Mutating a nanobody against an MmcQ/YjbR family protein

The target is an MmcQ/YjbR family DNA-binding protein from a Dehalococcoidia bacterium: MNEMPPLLERIQAYAAGFEGAWPDNPWDHLDPVYKLANQRIFVFTGRTEDGGATVTVKLGKEAAEEAKLLPFVITAPYIGRHGWVMATVRNEAELDIVLPWIKRSYELVAPQPRSRPRARG

The starting binder is a 118-residue nanobody: QVQLQESGGGLVQPGGSLRLSCAASGSGFRVLDMGWYRQVPGKERELVATINIDGTTYFADSARGRFTISRGNAKNTVYLQMNNLKPEDTAVYYCWSITIGDGVELTWGQGTQVTVSS

Modelled complex:
């Protein structure tokens, strides 16, 4: 059978792959956030004590309400009213749901691209 | 965009005290988390202390017992009280903050020099 990286590492690799994305980590020993040149975070990554991978992303208010119907998804603490949710990912099926949410968060947070956008400050 | 301004650095003798301040400025935002890093030139940054939105604090071993961290009444300012300073505390101290406004931002300050010298 295939050797698969831990779910958290796959989430982090996916987040890192978006144009202009880079990790930052003000807590030293915790998992990184991924942010863009405008200082805005599009995903927080982390882990639970029992080994779940946490992913906190912006979906917008309507999509966030739909996402929170899933049992592994809750309102993001303190920022949930701004359309953010937190998912705890423990298996491949949950990962398949969350990866498109990371992409959506990136799209919502990134500056609107034109035909050839140039990143600024 | 949120900007951070550190102040309170300077030259102090061993055993002395300094109080660093960091103020977040801008419009239409709330501060969630704040903290301090330090860096000696040519070395990796070192976490010093954090304070989360719920008031929970964390200190690096090198700071525990000598430093305290607190937030101002409006919660846009963080303070680092440094007591019993030692030469190895000499570094540039950087503030950071996570804020929520139009977006969620993680911002770093420009740094303030602390020099502990006899």
């Amino acid at each position: 059978m295939n050797e698969m990286p831990p779910l958290l590492e796959r989430i982090q690799a996916y987040a890192a792959g978006f144009e202009g994305a880079w990790p930052d980590n003000p807590w030293d020993h915790l998992d990184p956030v991924y942010k863009l040149a405008n200082q805005r975070i599009f995903v927080f990554t982390g882990r639970t004590e029992d080994g779940g991978a946490t992913v906190t992303v912006k979906l917008g208010k309507e999509a966030a309400e739909e996402a929170k119907l899933l049992p592994f998804v809750i309102t993001a603490p303190y920022i949930g009213r701004h359309g953010w949710v937190m998912a705890t990912v423990r298996n491949e099926a949950e990962l398949d749901i969350v990866l498109p949410w990371i992409k959506r968060s990136y799209e919502l947070v990134a500056p609107q691209p034109r035909s050839r956008p140039r990143a600024r400050g | 965009q949120v900007q951070l301004q550190e102040s309170g650095g300077g030259l102090v003798q061993p055993g002395g005290s300094l109080r660093l301040s960091c103020a977040a400025s801008g419009s239409g935002f709330r501060v969630l988390d704040m903290g301090w890093y330090r860096q000696v030139p040519g070395k990796e940054r070192e976490l010093v202390a954090t304070i989360n939105i719920d008031g929970t604090t964390y200190f690096a071993d090198s700071a525990r017992g000598r430093f305290t961290i607190s937030r101002g009444n409006a919660k846009n300012t963080v303070y680092l009280q440094m007591n019993n300073l030692k030469p190895e505390d000499t570094a540039v101290y950087y503030c950071w903050s996570i804020t929520i406004g139009d977006g969620v931002e993680l911002t770093w300050g420009q740094g303030t020099q602390v020099t502990v010298s006899s």

All structures here are computed, and every effect on binding is a prediction drawn from them. Residues are numbered sequentially along each chain, not by an antibody scheme.

The site spans target loops around Trp27, Gln39 and Ile79 and the strands beside them. The binder's CDR3 makes backbone hydrogen bonds with target Gln39 and Ile41. This sets binder Val104 against the hydrophobic target residues Ile41, Phe44, Ile79 and Trp84, and binder Leu106 among target Asp24, Pro26, Lys35 and Ile41. The binder's framework residues Tyr37 and Trp108 hold the target stretch from Asp24 to Asp28. Each trial mutates the running best, initially this starting design.

Trial 1 evaluates R30E/I100V, which is predicted to help binding. In CDR1, Arg30 only grazes target Tyr78, whereas Glu30 forms a salt bridge with target Arg81. In CDR3, the smaller Val100 keeps the packing against target Ile79 and His82. The new charge pairing is a plausible cause, although neither mutation is tested alone. Both are carried forward.

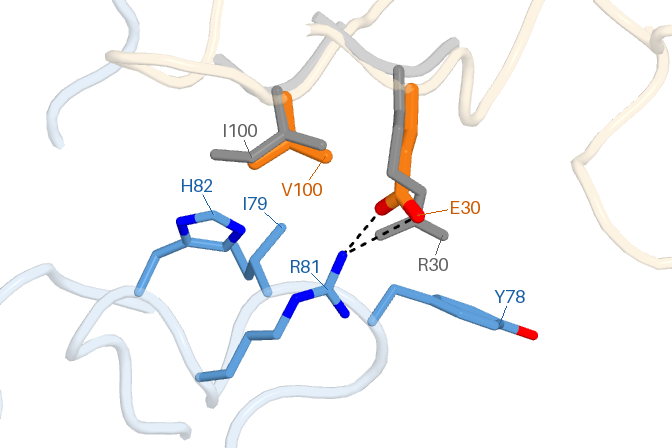
R30E and I100V near target Tyr78, Ile79, Arg81 and His82, with old side chains gray, new ones orange and target residues blue. In every panel, a dashed line is a polar contact in that particular model; the description keeps to bonds found in a majority of the models.

Given G103F in trial 2, the variant is expected to surpass the running best. Gly103 in CDR3 hardly reaches target Arg40, but the phenyl ring rests against both Arg40 and Val109. The backbone of binder Asp102 also gains a hydrogen bond to target Lys58. The added packing apparently outweighs losing the salt bridge from binder Glu105 to target Arg40 and the backbone bond from binder Leu106 to target Lys35. Phe103 joins the running best.

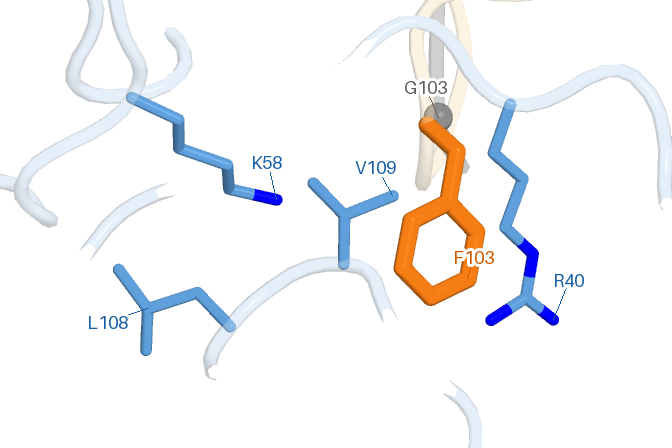
G103F with target Arg40, Lys58, Leu108 and Val109.

In trial 3, I98V/E105Y is predicted to leave affinity about level with the running best. Both CDR3 replacements keep their partners, with Val98 against target Trp27 and Tyr105 against target Gln39 and Arg40. Binder Leu106 regains its backbone bond to target Lys35, while binder Val104 loses its packing against target Ile41. The pair is not kept.

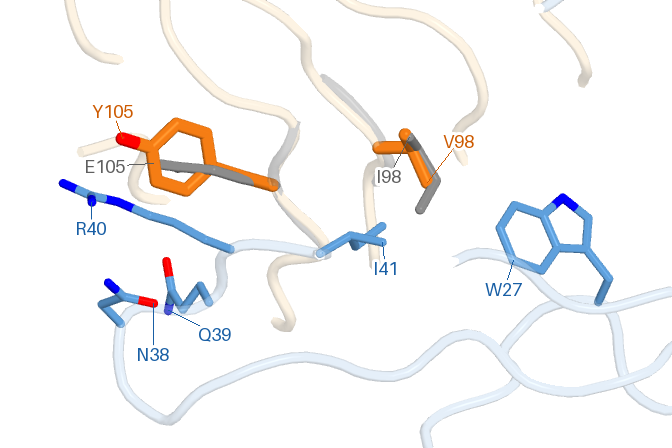
I98V and E105Y with target Trp27, Asn38, Gln39, Arg40 and Ile41.

According to the model, T56R in trial 4 leaves binding essentially unaffected. Neither threonine nor arginine at this CDR2 position makes a lasting contact with the target. A hydrogen bond appears between binder Asp54 and target Tyr78 without evident benefit, and Thr56 stays.

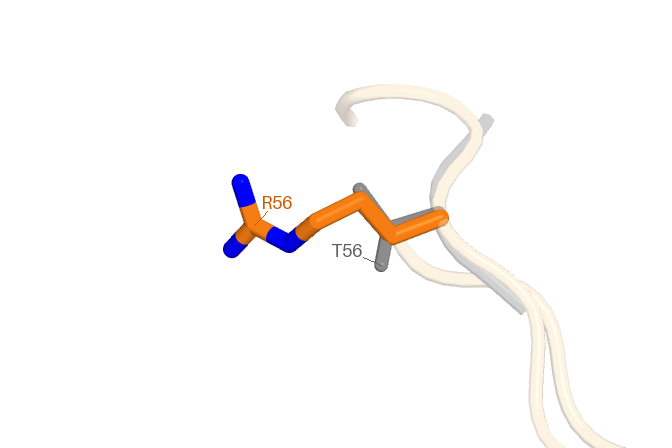
T56R, with no target residue near enough to be drawn.

Trial 5 tests D33K/L106F, which is predicted to hurt binding greatly. Asp33 in CDR1 hydrogen-bonds to target Trp27, whereas Lys33 lies against that residue and bonds to the backbone of target Pro26. Phe106 keeps leucine's neighbors, but binder Tyr37 loses its hold on target Asn25 and Pro26, and binder Val104 leaves target Phe44. Either larger side chain may be displacing nearby contacts. Both are dropped.

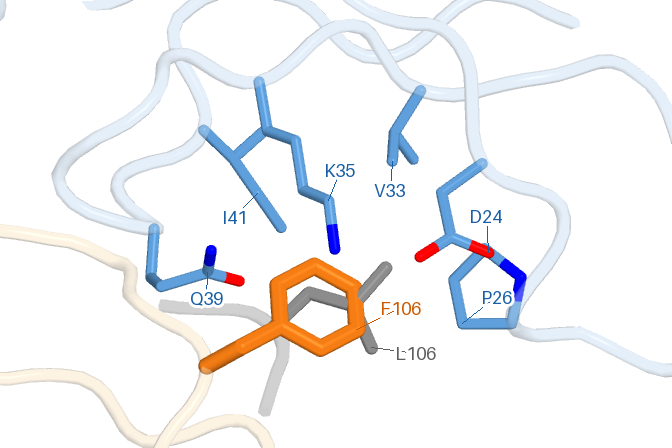
L106F with target Asp24, Pro26, Val33, Lys35, Gln39 and Ile41.

With D33I/L106Q in trial 6, the variant is expected to fall far short of the running best. Binder Ile33 touches target Trp27 but cannot hydrogen-bond through its side chain. Binder Gln106 bonds to target Lys35 and Gln39 while giving up all of leucine's packing, and binder Tyr37 again loses contacts. Trading nonpolar packing for polar bonds looks costly here, though position 33 may share the blame. Neither mutation is kept.

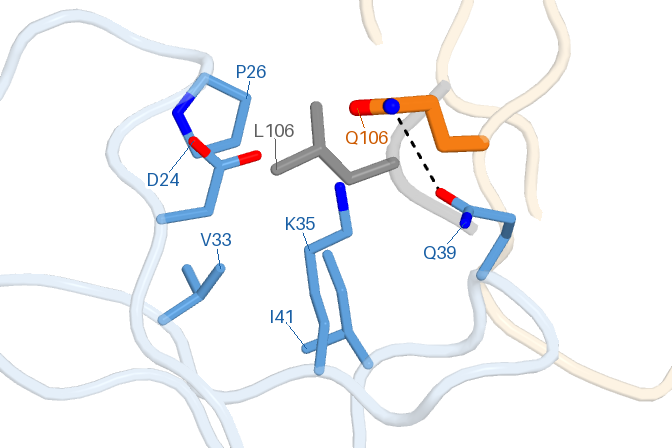
L106Q with target Asp24, Pro26, Val33, Lys35, Gln39 and Ile41.

In trial 7, D102M is predicted to preserve affinity. This CDR3 residue bonds to target Lys58 through its backbone, which methionine also supplies, so the side chain probably matters little. Asp102 remains.

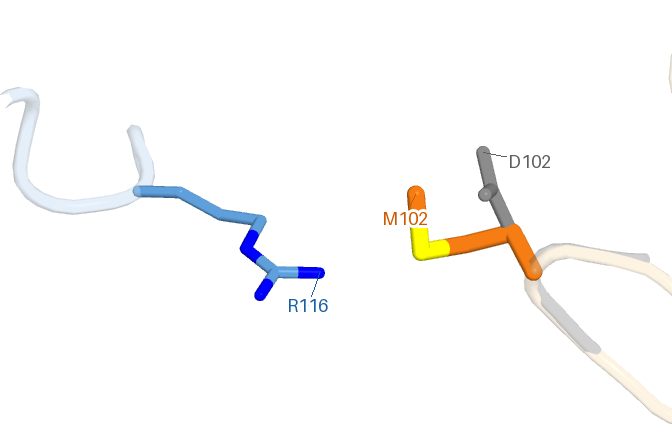
D102M with target Arg116.

In the model, trial 8's F103W leaves binding about the same. The larger ring keeps target Arg40 and Val109 and also reaches Leu108. Meanwhile, the binder's backbone bond to target Lys35 returns and the one to Lys58 disappears. Phenylalanine seems to cover enough of this patch, and it is retained.

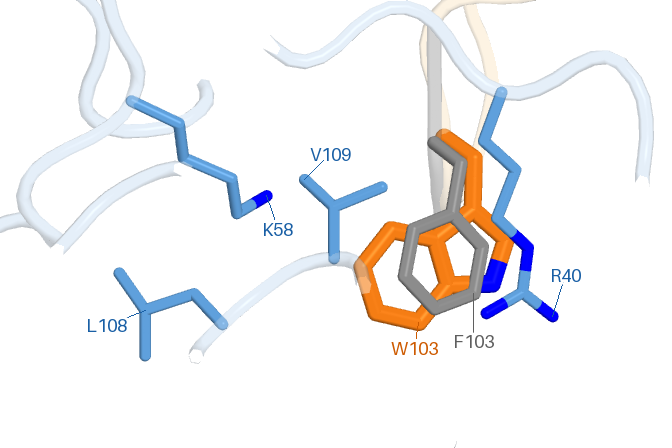
F103W with target Arg40, Lys58, Leu108 and Val109.

Trial 9 evaluates T56I/E105I, which is predicted neither to help nor to hurt. Binder position 56 still has no stable partner, and Ile105 keeps target Gln39 while letting go of Arg40. As in trial 3, the charge at binder position 105 appears dispensable. The running best is unchanged.

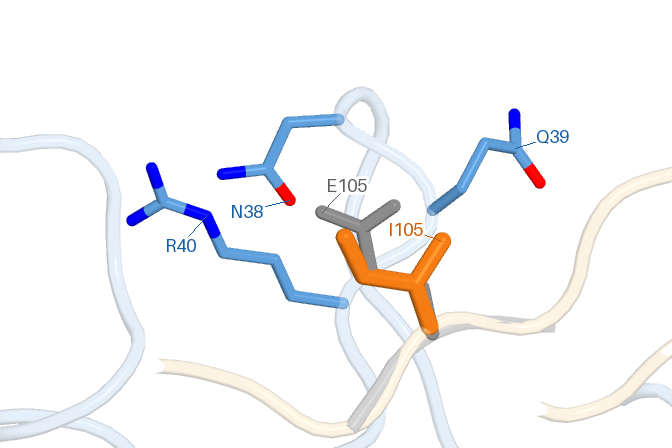
E105I with target Asn38, Gln39 and Arg40.

Given D33S/I53P in trial 10, the variant is expected to roughly equal the running best. Binder Ser33 loses the hydrogen bond to target Trp27 and only brushes it, while Pro53 in CDR2 sits against target Tyr78 as isoleucine does. The lost bond therefore seems not to be essential, which points suspicion toward position 106 in trials 5 and 6. The pair is set aside.

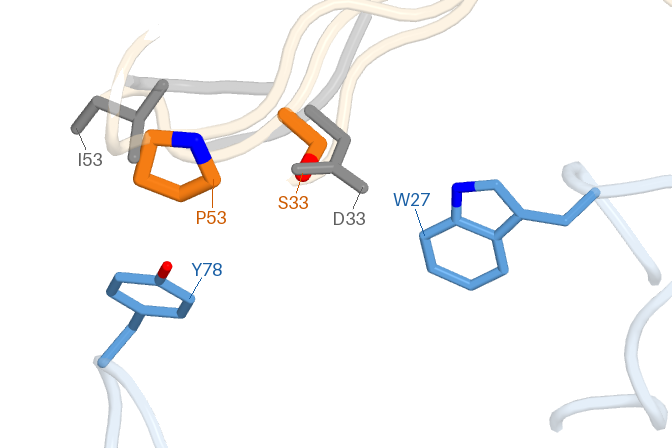
D33S and I53P with target Trp27 and Tyr78.

In trial 11, Y58K/V104I is predicted to maintain affinity. In CDR2, Lys58 gives up tyrosine's packing against target His29 and just skims Trp27. Binder Ile104 keeps valine's backbone bond and all its hydrophobic partners, suggesting room for a slightly larger aliphatic group. Neither mutation is adopted.

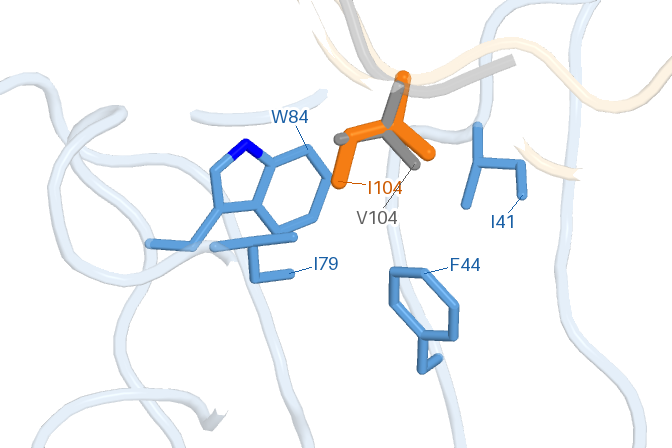
V104I with target Ile41, Phe44, Ile79 and Trp84.

According to the model, V104Y/L106T in trial 12 sharply decreases binding. The variant has no reliably predicted position on the target, so its contacts cannot be read. A bulky ring replacing binder Val104 and a small polar group replacing Leu106 could each disturb central CDR3 packing. Both are discarded.

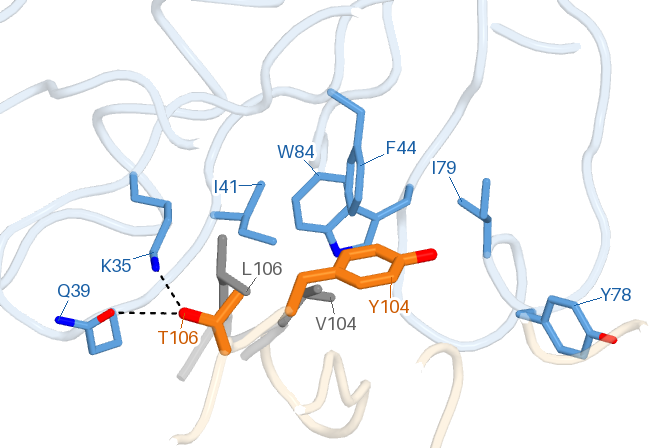
V104Y and L106T with target Lys35, Gln39, Ile41, Phe44, Tyr78, Ile79 and Trp84.

Trial 13 tests D54I/L106H, which is predicted to hurt binding. Position 54 in CDR2 only grazes target Tyr78 in either form. Binder His106 keeps leucine's partners and adds hydrogen bonds to target Asp24 and Lys35, but binder Trp108 stops packing against target Asp24 and Pro26. The new bonds may not repay that loss and the cost of burying a polar ring. The pair is dropped.

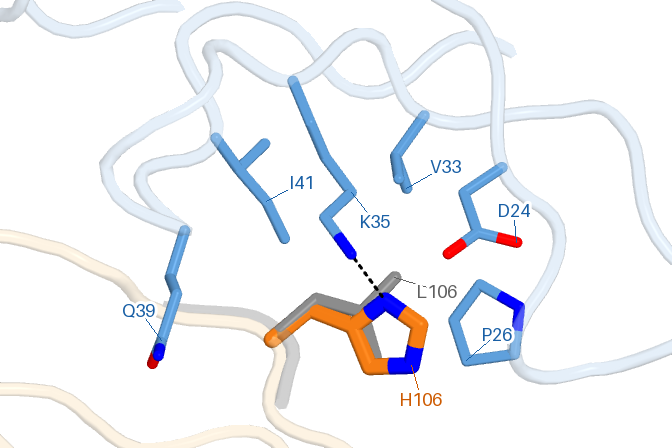
L106H with target Asp24, Pro26, Val33, Lys35, Gln39 and Ile41.

With Y58S/I98R in trial 14, the variant is expected to bind far more weakly than the running best. Binder Ser58 loses target His29, and binder Arg98 lies against target Trp27 and Phe44. Since losing His29 is tolerated in trial 11, a charge in hydrophobic surroundings is the likelier problem, although it is not isolated. Neither mutation goes forward.

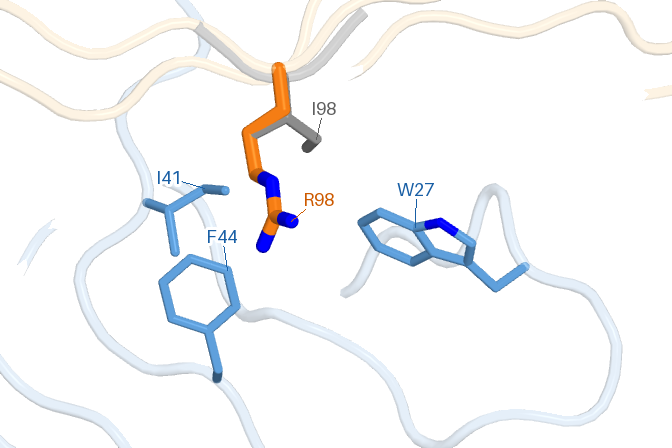
I98R with target Trp27, Ile41 and Phe44.

In trial 15, L106V is predicted to reduce affinity. Valine retains the backbone bond to target Gln39 and the packing against Asp24, Lys35 and Ile41, but no longer reaches Pro26. This single mutation suggests that being hydrophobic is not enough and that leucine's length matters. Leu106 stays.

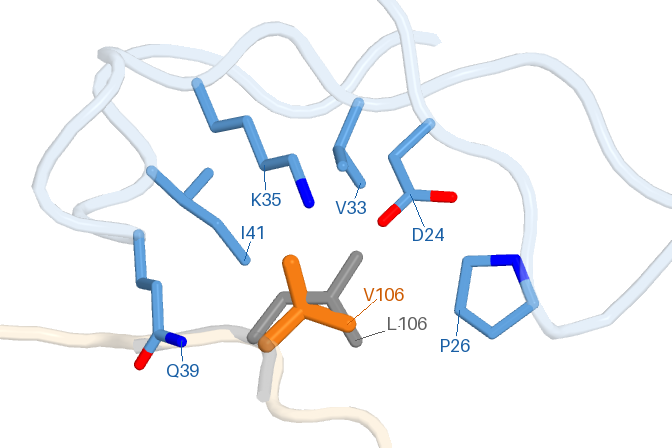
L106V with target Asp24, Pro26, Val33, Lys35, Gln39 and Ile41.

As modeled, V100A/E105I in trial 16 has no clear effect on binding. Binder Ala100 scarcely reaches target Ile79 and His82, and binder Ile105 again keeps only target Gln39. The packing given up seems to contribute little, and the running best stands.

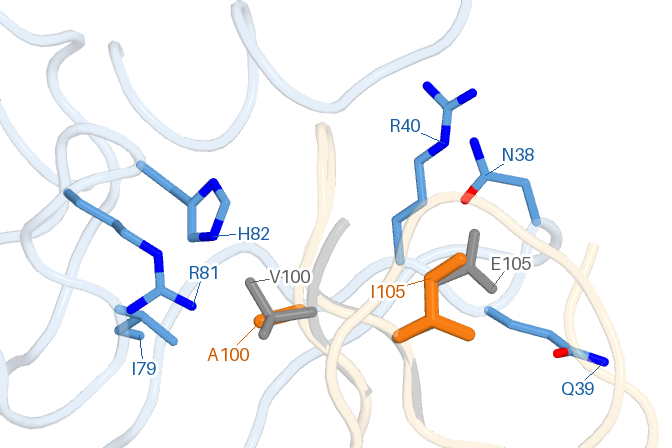
V100A and E105I with target Asn38, Gln39, Arg40, Ile79, Arg81 and His82.

Trial 17 evaluates W96V/L106Y, which is predicted to hurt binding severely. In CDR3, Val96 keeps target Trp27 but loses tryptophan's contact with Pro26. Binder Tyr106 hydrogen-bonds to target Asp24 and Lys35, yet its backbone bond to Gln39 is gone, and binder Trp108 comes away from target Asp24 and Pro26. The ring may crowd Trp108 while the valine leaves a gap. Both are rejected.

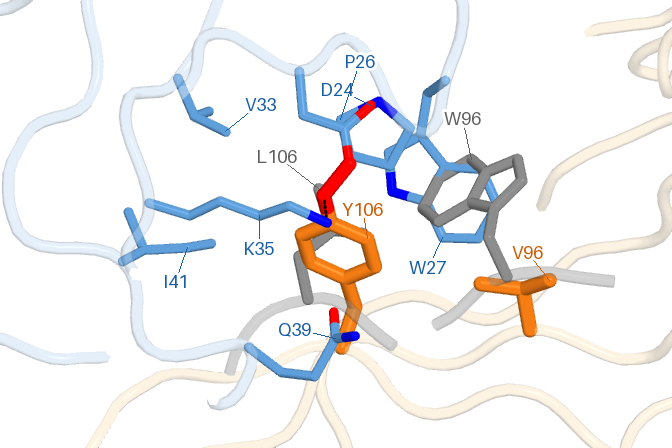
W96V and L106Y with target Asp24, Pro26, Trp27, Val33, Lys35, Gln39 and Ile41.

Given D33A/V100T in trial 18, the variant is expected to fall short of the running best. Binder Ala33 loses target Trp27, and the more polar Thr100 keeps target Ile79 but loses His82. Each position accepts a smaller residue in an earlier trial, so the cost may come from these particular replacements or from weakening both places together. The pair is not kept.

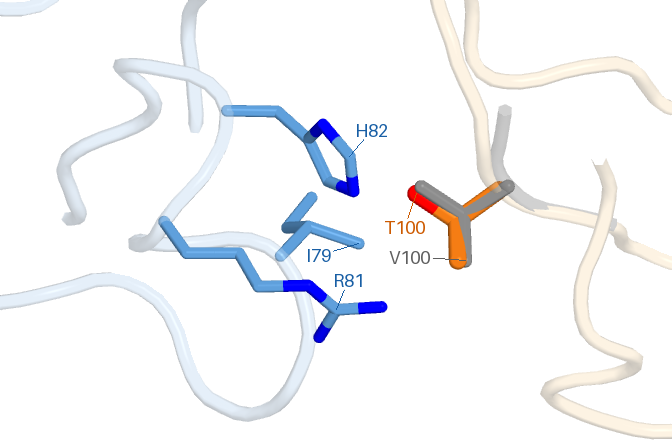
V100T with target Ile79, Arg81 and His82.

In trial 19, T57L/I98V is predicted to enhance affinity over the running best. Position 57 in CDR2 has no persistent target contact before or after, and binder Val98 rests on target Trp27 as isoleucine does. Binder Leu106 regains its backbone bond to target Lys35, while binder Glu105 leaves target Arg40. Both I98V and that regained bond also appear in the neutral trial 3, so the contacts do not explain the gain. Both mutations are carried forward.

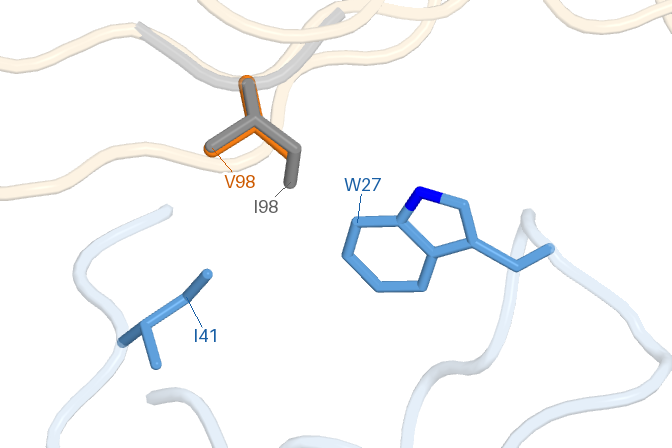
I98V with target Trp27 and Ile41.

The best design overall is R30E/T57L/I98V/I100V/G103F. Its interface is modeled with confidence, and it is predicted to bind far better than the start: QVQLQESGGGLVQPGGSLRLSCAASGSGFEVLDMGWYRQVPGKERELVATINIDGTLYFADSARGRFTISRGNAKNTVYLQMNNLKPEDTAVYYCWSVTVGDFVELTWGQGTQVTVSS

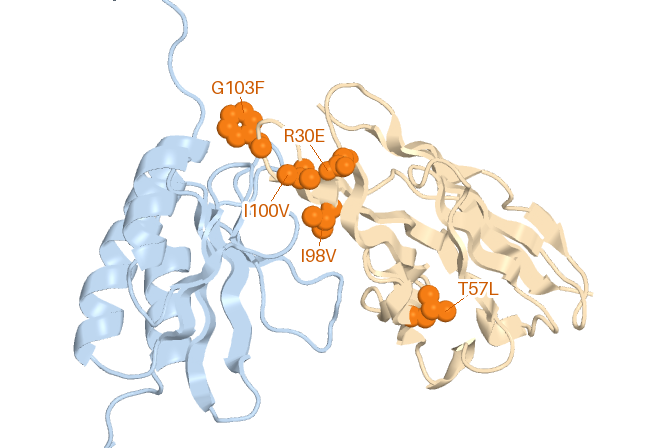
The whole final complex, with the target pale blue, the binder pale orange and side chains that differ from the start as orange spheres.

Against this target, the predictions favor a CDR3 whose backbone pairs with target Gln39 and Ile41 and whose aliphatic side chains fit closely around them. Binder position 106 prefers leucine, since every variant replacing it fares worse, even with extra hydrogen bonds. Position 104 suits valine or isoleucine, as does position 98 beside target Trp27. The predictions also favor an aromatic ring at binder position 103 over target Arg40 and Val109, with binder Tyr37, Trp96 and Trp108 left undisturbed around target Pro26. Binder Glu30, facing target Arg81, and binder Leu57 each belong to a favorable pair, though their individual shares are unknown.

Binder positions 56, 102 and 105 appear tolerant, with no predicted gain from the replacements tried. The changes to avoid are a shorter, polar or aromatic residue at 106 and, on the weaker evidence of paired mutations, arginine at 98, a large ring at 104, a small residue at 96, or alanine at 33 together with threonine at 100.